A methionine near the end of a helix offered both its flexible, nonpolar side chain and its backbone to a binding partner. It belonged to the target, a bacterial chemotaxis phosphatase CheX-like domain-containing protein, and lay in a site bordered by loops and by both ends of the chain. The binder was a nanobody of 120 residues. All structures and binding effects described here were computed, not measured in a laboratory.

Target sequence: MRHSVQEQLCSTFSEVVEKLTFMFGEVVPKDEARAPGRLFTQASMSFTGDLAGTLSVAVPSDTTAEIAANILGIEPEDIESEAMMNDALAEMLNVVCGHVIMAMVGADADFQLQTPVTDYVSEQQYDHMMASDDYATLLLDENPVFLGLILES

Starting nanobody: QLQLVETGGGLVKPGGSLRLSCVVSGFLVTVANMAWVRQAPGKELEWVSDINPLDGEIYYADSVKGRFTISTDNAKNTLYLQMSSLKPEDTAVYYCARLNRNGRHSIKYWGQGTQVTVSS

In silico complex, binder last:
Amino acid sequence: MRHSVQEQLCSTFSEVVEKLTFMFGEVVPKDEARAPGRLFTQASMSFTGDLAGTLSVAVPSDTTAEIAANILGIEPEDIESEAMMNDALAEMLNVVCGHVIMAMVGADADFQLQTPVTDYVSEQQYDHMMASDDYATLLLDENPVFLGLILES
Amino acid sequence: QLQLVETGGGLVKPGGSLRLSCVVSGFLVTVANMAWVRQAPGKELEWVSDINPLDGEIYYADSVKGRFTISTDNAKNTLYLQMSSLKPEDTAVYYCARLNRNGRHSIKYWGQGTQVTVSS
């Protein structure tokens, strides 16, 4: 991932997430995001149009309730299902994706977003995210987060 | 505010060199198909060069191949055209352009242009 693209991706993600969840992001080196044995939930989605590619975010699964609660304006214990938590993560990604595309190609960008998909992160995928330059690492209120972007020509 | 600003044009003798610059705001050159096009007096628009930084593909018109080099400086969000071995037939207004991704060889945004004149 080119430096200017990664900068814009991380800046846009942090701005959107702060507004939606009141959580603050800081880009960190991969070593500072290392979280062995921690379960992650990933949301991913494709987009087409003036820019095409795949955007993904992986958060520790135990933070998905906090994220969902912050978006909904309720307490985490009031989240009633895993589906509700995953829907909130997917909606956050959807908003981030639109802002990322517009920040990169302009405010009048023409694009289509496909519905995000959520799943747990396997050990193999965790190792891939730690090793790949397609993924940036952040701390979101001290929680490790992986943010991936793959652009198509 | 989206803006493409060309600079670096001027008067140059045949065989000389110029570098055109296009400073871009409102989008990243690193993700955009960018082009240089030119229009000589009384002539139709000519496609000079384009670059797709995502796959690294570069095009040059036969008339400029080997003499002109397109490039970007991602830190400055700037597109360049290095022109060498300039000829009188290179005299034109040169425009920086962003292309439509889905419309091959179609232009979404234009700069105002910079005049290049190659004359003795």

Residues were numbered sequentially along each chain, not by an antibody scheme. In the starting model, the binder's CDR1 lay against that methionine, target Met104, and its neighbor Val105. CDR2 met the target's termini, while CDR3 reached the loops carrying target Asp50 and Asp108. This nanobody was the first working design, and each mutant was compared with the working design from which it was made.

The Asn52Leu + Lys108Arg mutant was predicted to be a weaker binder. Binder Asn52 had only grazed target Ser153, whereas binder Lys108 had formed a salt bridge with target Asp50. Arginine preserved the charge but changed its reach and shape, which may have disturbed that pairing. The mutant could not be placed reliably on the target, however, and either mutation could have been responsible.

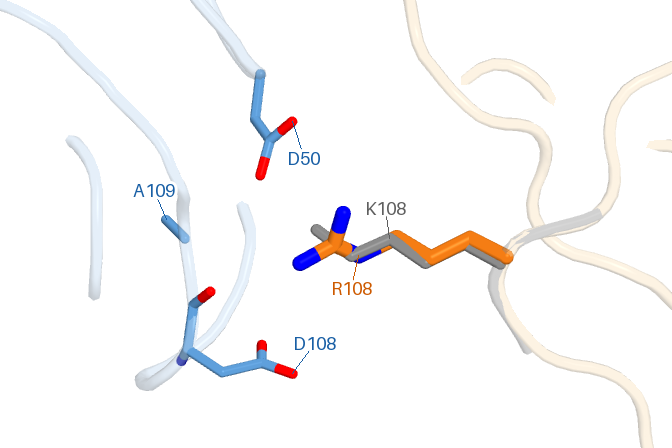
Lys108Arg is overlaid on the earlier pose near target Asp50 and Asp108, with the old side chain gray, the new one orange and target residues blue. Throughout, dashed lines are the polar contacts of just the one model drawn; the text counts only contacts that most of the models share.

The Asp55Ser + Arg101Leu mutant bound worse in the prediction and was dropped. Binder Asp55 had rested on target Ser153. Arg101, in CDR3, had lain against target Asp50 and Ala52 while hydrogen bonding to the backbone of Gly49, Glu152 and Ser153. A leucine side chain could not supply those bonds, a plausible cost, although the paired mutations and an uncertain pose left the cause open.

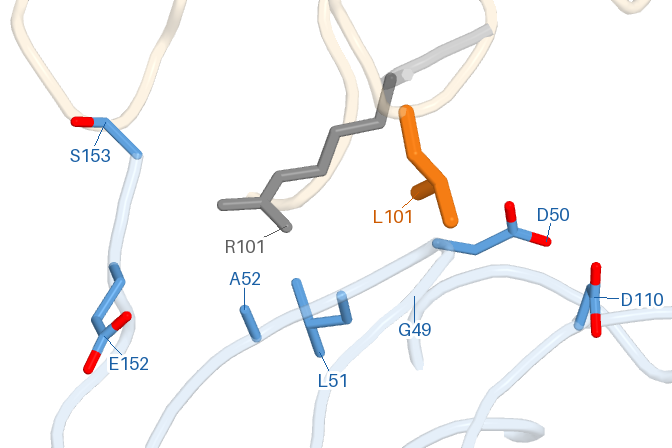
Arg101Leu is superimposed on the earlier pose beside target Gly49, Asp50, Glu152 and Ser153.

Applied alone, Arg101Pro was predicted to be detrimental to binding. No dependable pose emerged. Proline removed the guanidinium group that had linked a target loop to the C-terminus, and it may also have distorted CDR3.

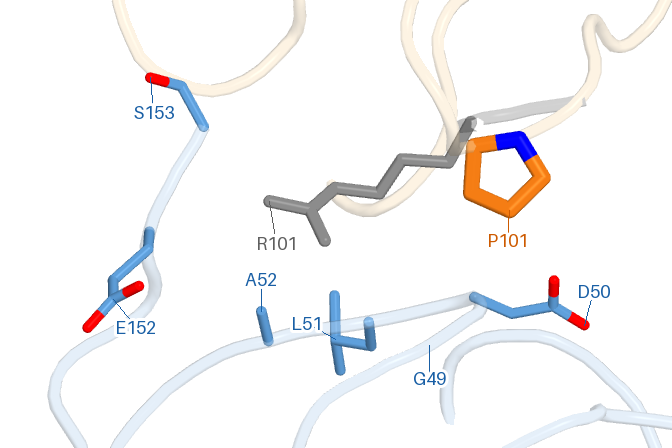
Arg101Pro is set on the earlier pose among target Gly49 to Ala52, Glu152 and Ser153.

With Arg101His, the modelled complex appeared less stable than that of the working design, and its geometry was uncertain. Histidine could donate hydrogen bonds and lacked proline's backbone restriction, so the result suggested that arginine's length or positive charge mattered beyond polarity alone.

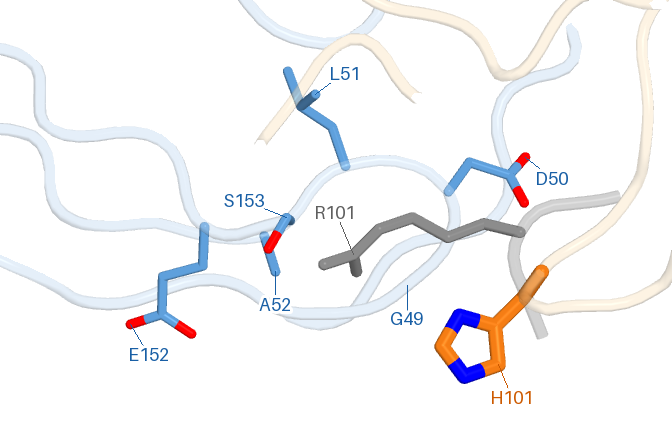
Arg101His is overlaid on the earlier pose near target Gly49, Asp50, Glu152 and Ser153.

The Leu28Val mutant's predicted grip on the target was looser than before. In CDR1, Leu28 had packed against target Gln8 and Met104 and shared a backbone hydrogen bond with the methionine. The mutant gave no trustworthy arrangement, but valine, shorter and branched nearer the backbone, probably could not cover the same surface.

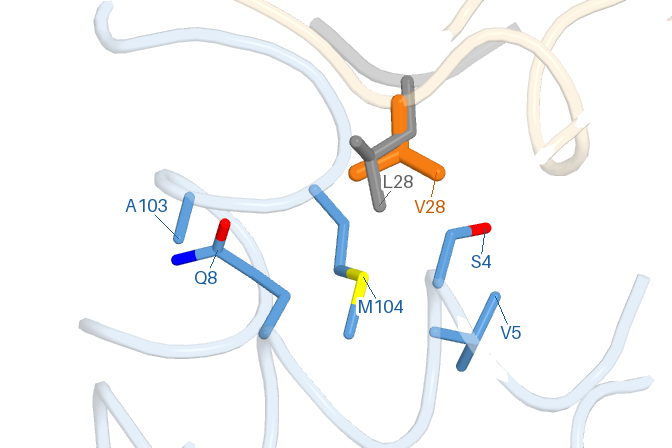
Leu28Val is shown with target Ser4, Val5, Gln8 and Met104.

With Leu54Gly in place, the nanobody was expected to bind worse. This CDR2 leucine had leaned on target Leu151 and Ser153. Glycine left no side chain for that packing and may have loosened the loop, though its actual contacts could not be assigned.

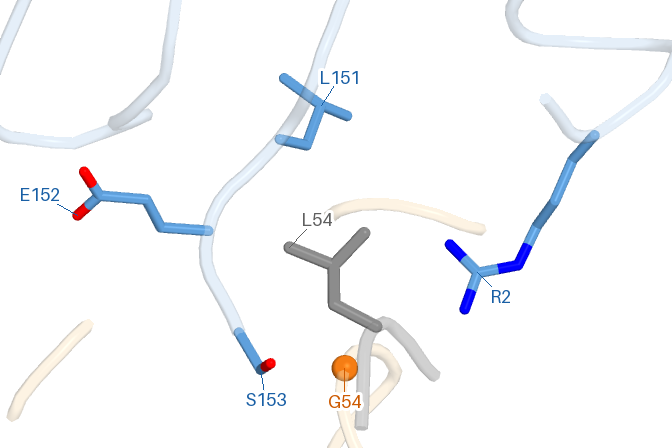
Leu54Gly is shown beside target Arg2, Leu151, Glu152 and Ser153.

Leu28Tyr + Arg101Ala gave a weaker predicted binder, without a settled pose. A bulky ring replaced the leucine that had fitted against target Gln8 and Met104, while alanine removed the arginine's reach to the target backbone. Crowding, lost hydrogen bonds or both could have accounted for the result.

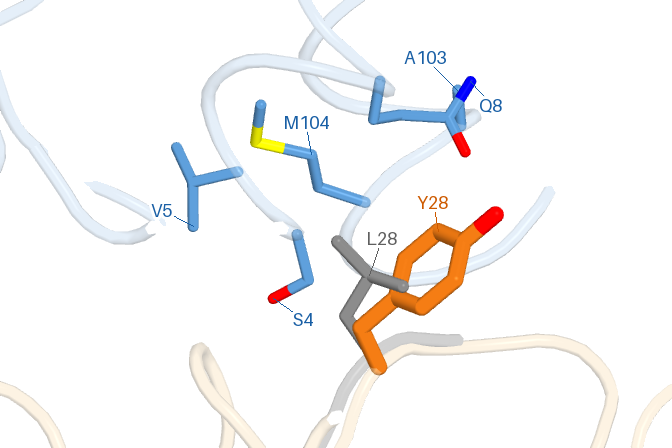
Leu28Tyr is laid onto the earlier pose near target Gln8 and Met104.

The Phe27Thr mutant was set aside, its computed binding being poorer. The ring of Phe27 in CDR1 had covered target Val105. The new contacts were unresolved, but a small, partly polar threonine was presumably a poor substitute on that hydrophobic surface.

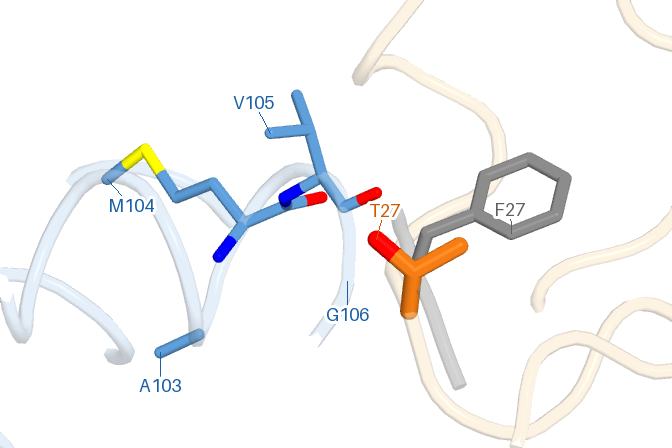
Phe27Thr is superimposed on the earlier pose beside target Ala103 to Gly106.

Together, Leu28Ile + Arg98His were predicted to harm binding. Binder Arg98 had packed against target Val105 and hydrogen bonded to its backbone, a contact that histidine might have been too short to make. Isoleucine kept leucine's volume but offered a different shape to target Met104. With no reliable model of the complex, neither mutation could be singled out.

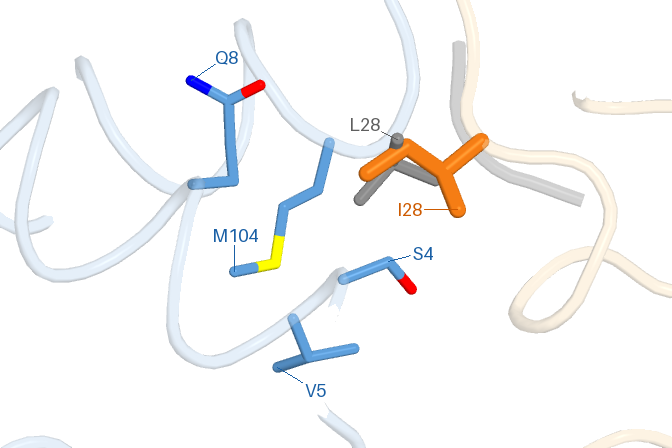
Leu28Ile is overlaid on the earlier pose with target Ser4, Val5, Gln8 and Met104.

Carrying Thr30Val + Gly103Asp, the modelled complex appeared more stable, and this mutant became the working design. In CDR1, Thr30 had touched target Arg2 and hydrogen bonded to Ser4. Valine kept the Arg2 contact and exchanged the hydrogen bond for packing against target Val5, which may have suited the spot better. Position 103 in CDR3 made no steady contact before or after, although an indirect contribution remained possible. Elsewhere, binder Arg101 lost its bond to the backbone of target Gly49.

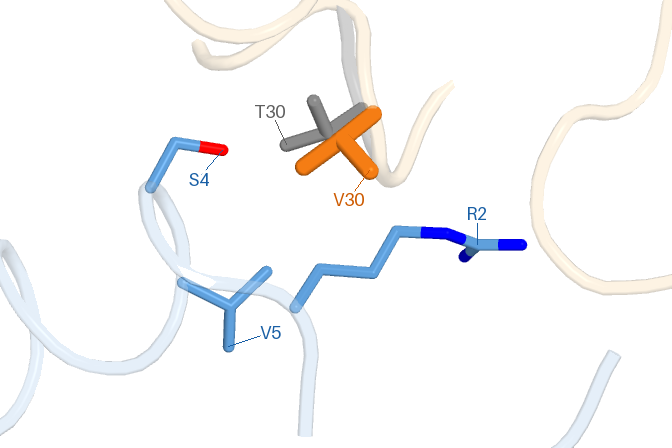
Thr30Val is shown with target Arg2, Ser4 and Val5.

Val30Ala tightened the predicted grip and was carried forward. Alanine gave up valine's packing against target Arg2 and Val5 and merely brushed Ser4 and Val5, while binder Arg101 regained its bond to target Gly49. The smaller side chain may have let the rest of the interface settle more comfortably.

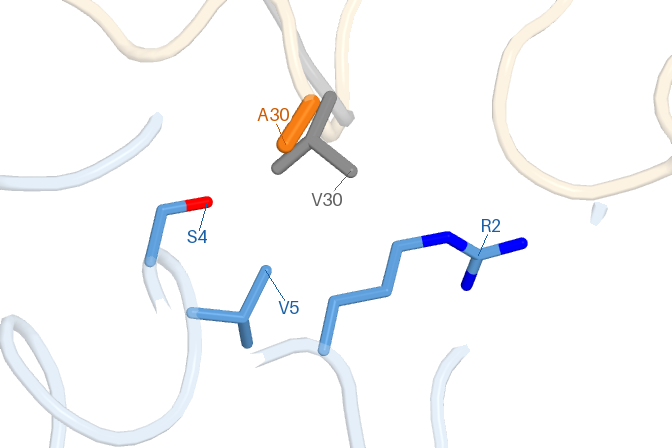
Val30Ala is shown beside target Arg2, Ser4 and Val5.

With Ala32Val + Asp55Asn, the nanobody was expected to bind better, and both mutations joined the working design. In CDR1, Val32 reached target Val105, where alanine had made no lasting contact. Binder Asn55 lay against target Ser153 as aspartate had, but without a negative charge near the acidic C-terminus. Added packing or reduced repulsion could have explained the gain, which came even though binder Arg101 lost its bond to the Ser153 backbone.

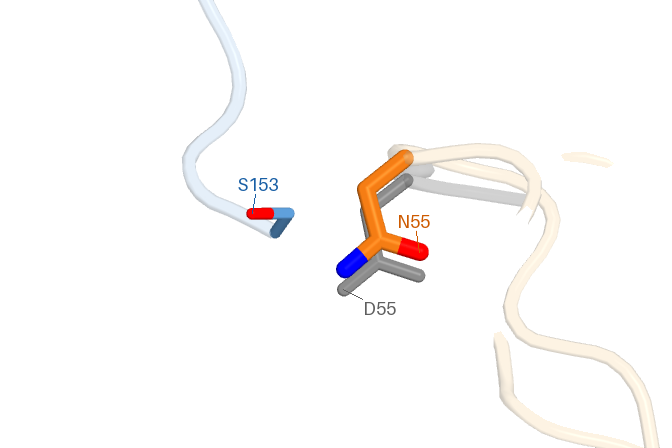
Asp55Asn is shown next to target Ser153.

The Leu54Asn + Arg101Val mutant was predicted to be a far weaker binder and could not be positioned with confidence. Asparagine put a polar group where leucine had met target Leu151 and Ser153. Binder Arg101 by then only skimmed target Gly49 to Ala52 and the C-terminus, so its contacts explained little of so large a loss, although its charge may still have mattered.

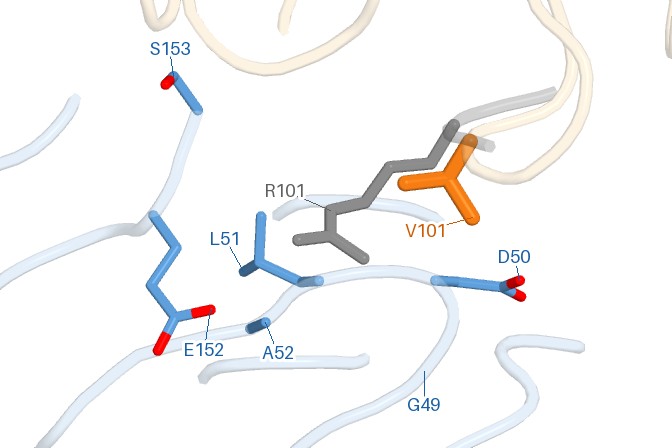
Arg101Val is set on the earlier pose near target Gly49 to Ala52, Glu152 and Ser153.

The Ile107Val mutant bound better in the prediction and was kept as the working design. Neither side chain at this CDR3 position made a steady contact with the target, so the contacts did not explain the gain.

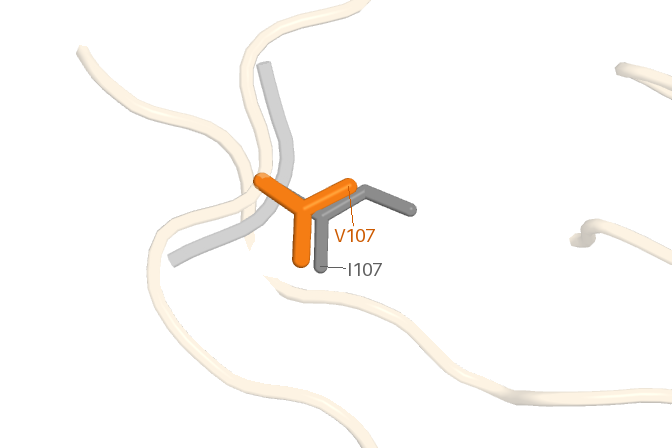
Ile107Val is shown with no target residue close enough to be drawn.

Arg98Tyr + Arg101Ser was predicted to be severely detrimental to binding. Binder Arg98 had still been hydrogen bonded to the backbone of target Val105, while binder Arg101 had made only glancing contacts. No credible pose was obtained. Losing that bond, or both positive charges beside an acidic surface, was a possible cause.

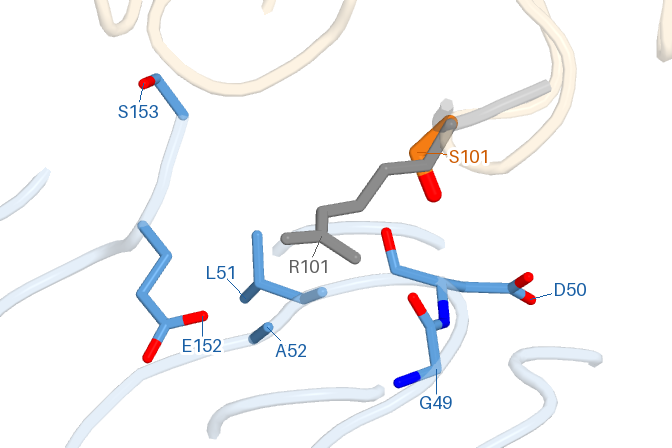
Arg101Ser is overlaid on the earlier pose beside target Gly49, Asp50, Glu152 and Ser153.

With Val32Ala + Pro53Tyr, the modelled complex appeared far less stable than that of the working design. Alanine surrendered the contact with target Val105, while Tyr53 in CDR2 kept proline's backbone hydrogen bond to target Arg2. Binder Leu54 gained a contact with target Glu152, but binder Val31 and Asn55 parted from target Leu151 and Ser153, respectively. The large ring may have shifted the loops, though its effect could not be separated from the loss of valine.

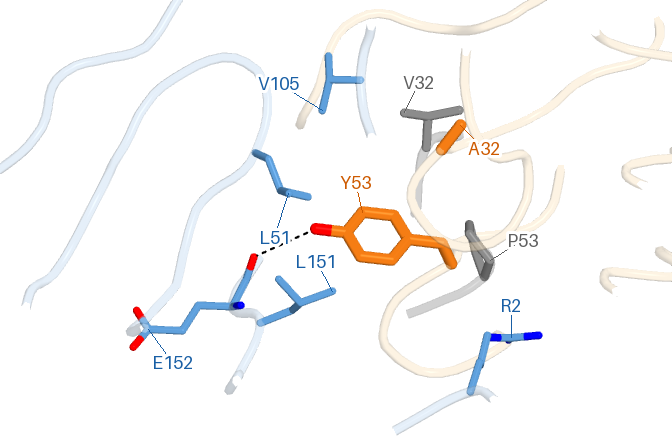
Val32Ala + Pro53Tyr is shown with target Arg2, Leu51, Val105, Leu151 and Glu152.

The best design overall carried Thr30Ala + Ala32Val + Asp55Asn + Gly103Asp + Ile107Val. It was predicted to bind far better than the starting nanobody, and its interface was modelled with confidence.

Final sequence: QLQLVETGGGLVKPGGSLRLSCVVSGFLVAVVNMAWVRQAPGKELEWVSDINPLNGEIYYADSVKGRFTISTDNAKNTLYLQMSSLKPEDTAVYYCARLNRNDRHSVKYWGQGTQVTVSS

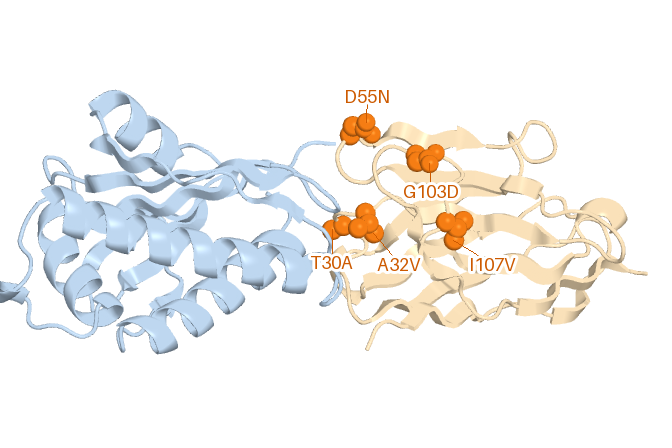
The whole final complex is shown with the target pale blue, the binder pale orange and the side chains that differ from the start as orange spheres.

Against this target, the predictions favored a closely fitted hydrophobic center. Single mutants supported a large nonpolar side chain at binder position 27 over target Val105, leucine at binder position 28 against target Gln8 and Met104, and a hydrophobic side chain at binder position 54 against target Leu151. Binder Val31 and Val32 extended this surface across target Leu51, Met104, Leu151 and Val105. At the binder's edges, the predictions preferred a small residue at 30 and, less certainly, a neutral one at 55. They also preferred valine at 107, for no evident reason.

Around the center, the favored binder kept Arg98 bonded to the backbone of target Val105, Lys108 paired with target Asp50 and Tyr109 bonded to target Asp108, although none was tested alone. It also kept Arg101, since every mutant lacking it fared worse, even when its contacts had become light. The predictions argued against shortening the hydrophobic anchors or removing that arginine and, on the evidence of paired mutations only, against bulky rings at binder positions 28, 53 and 98.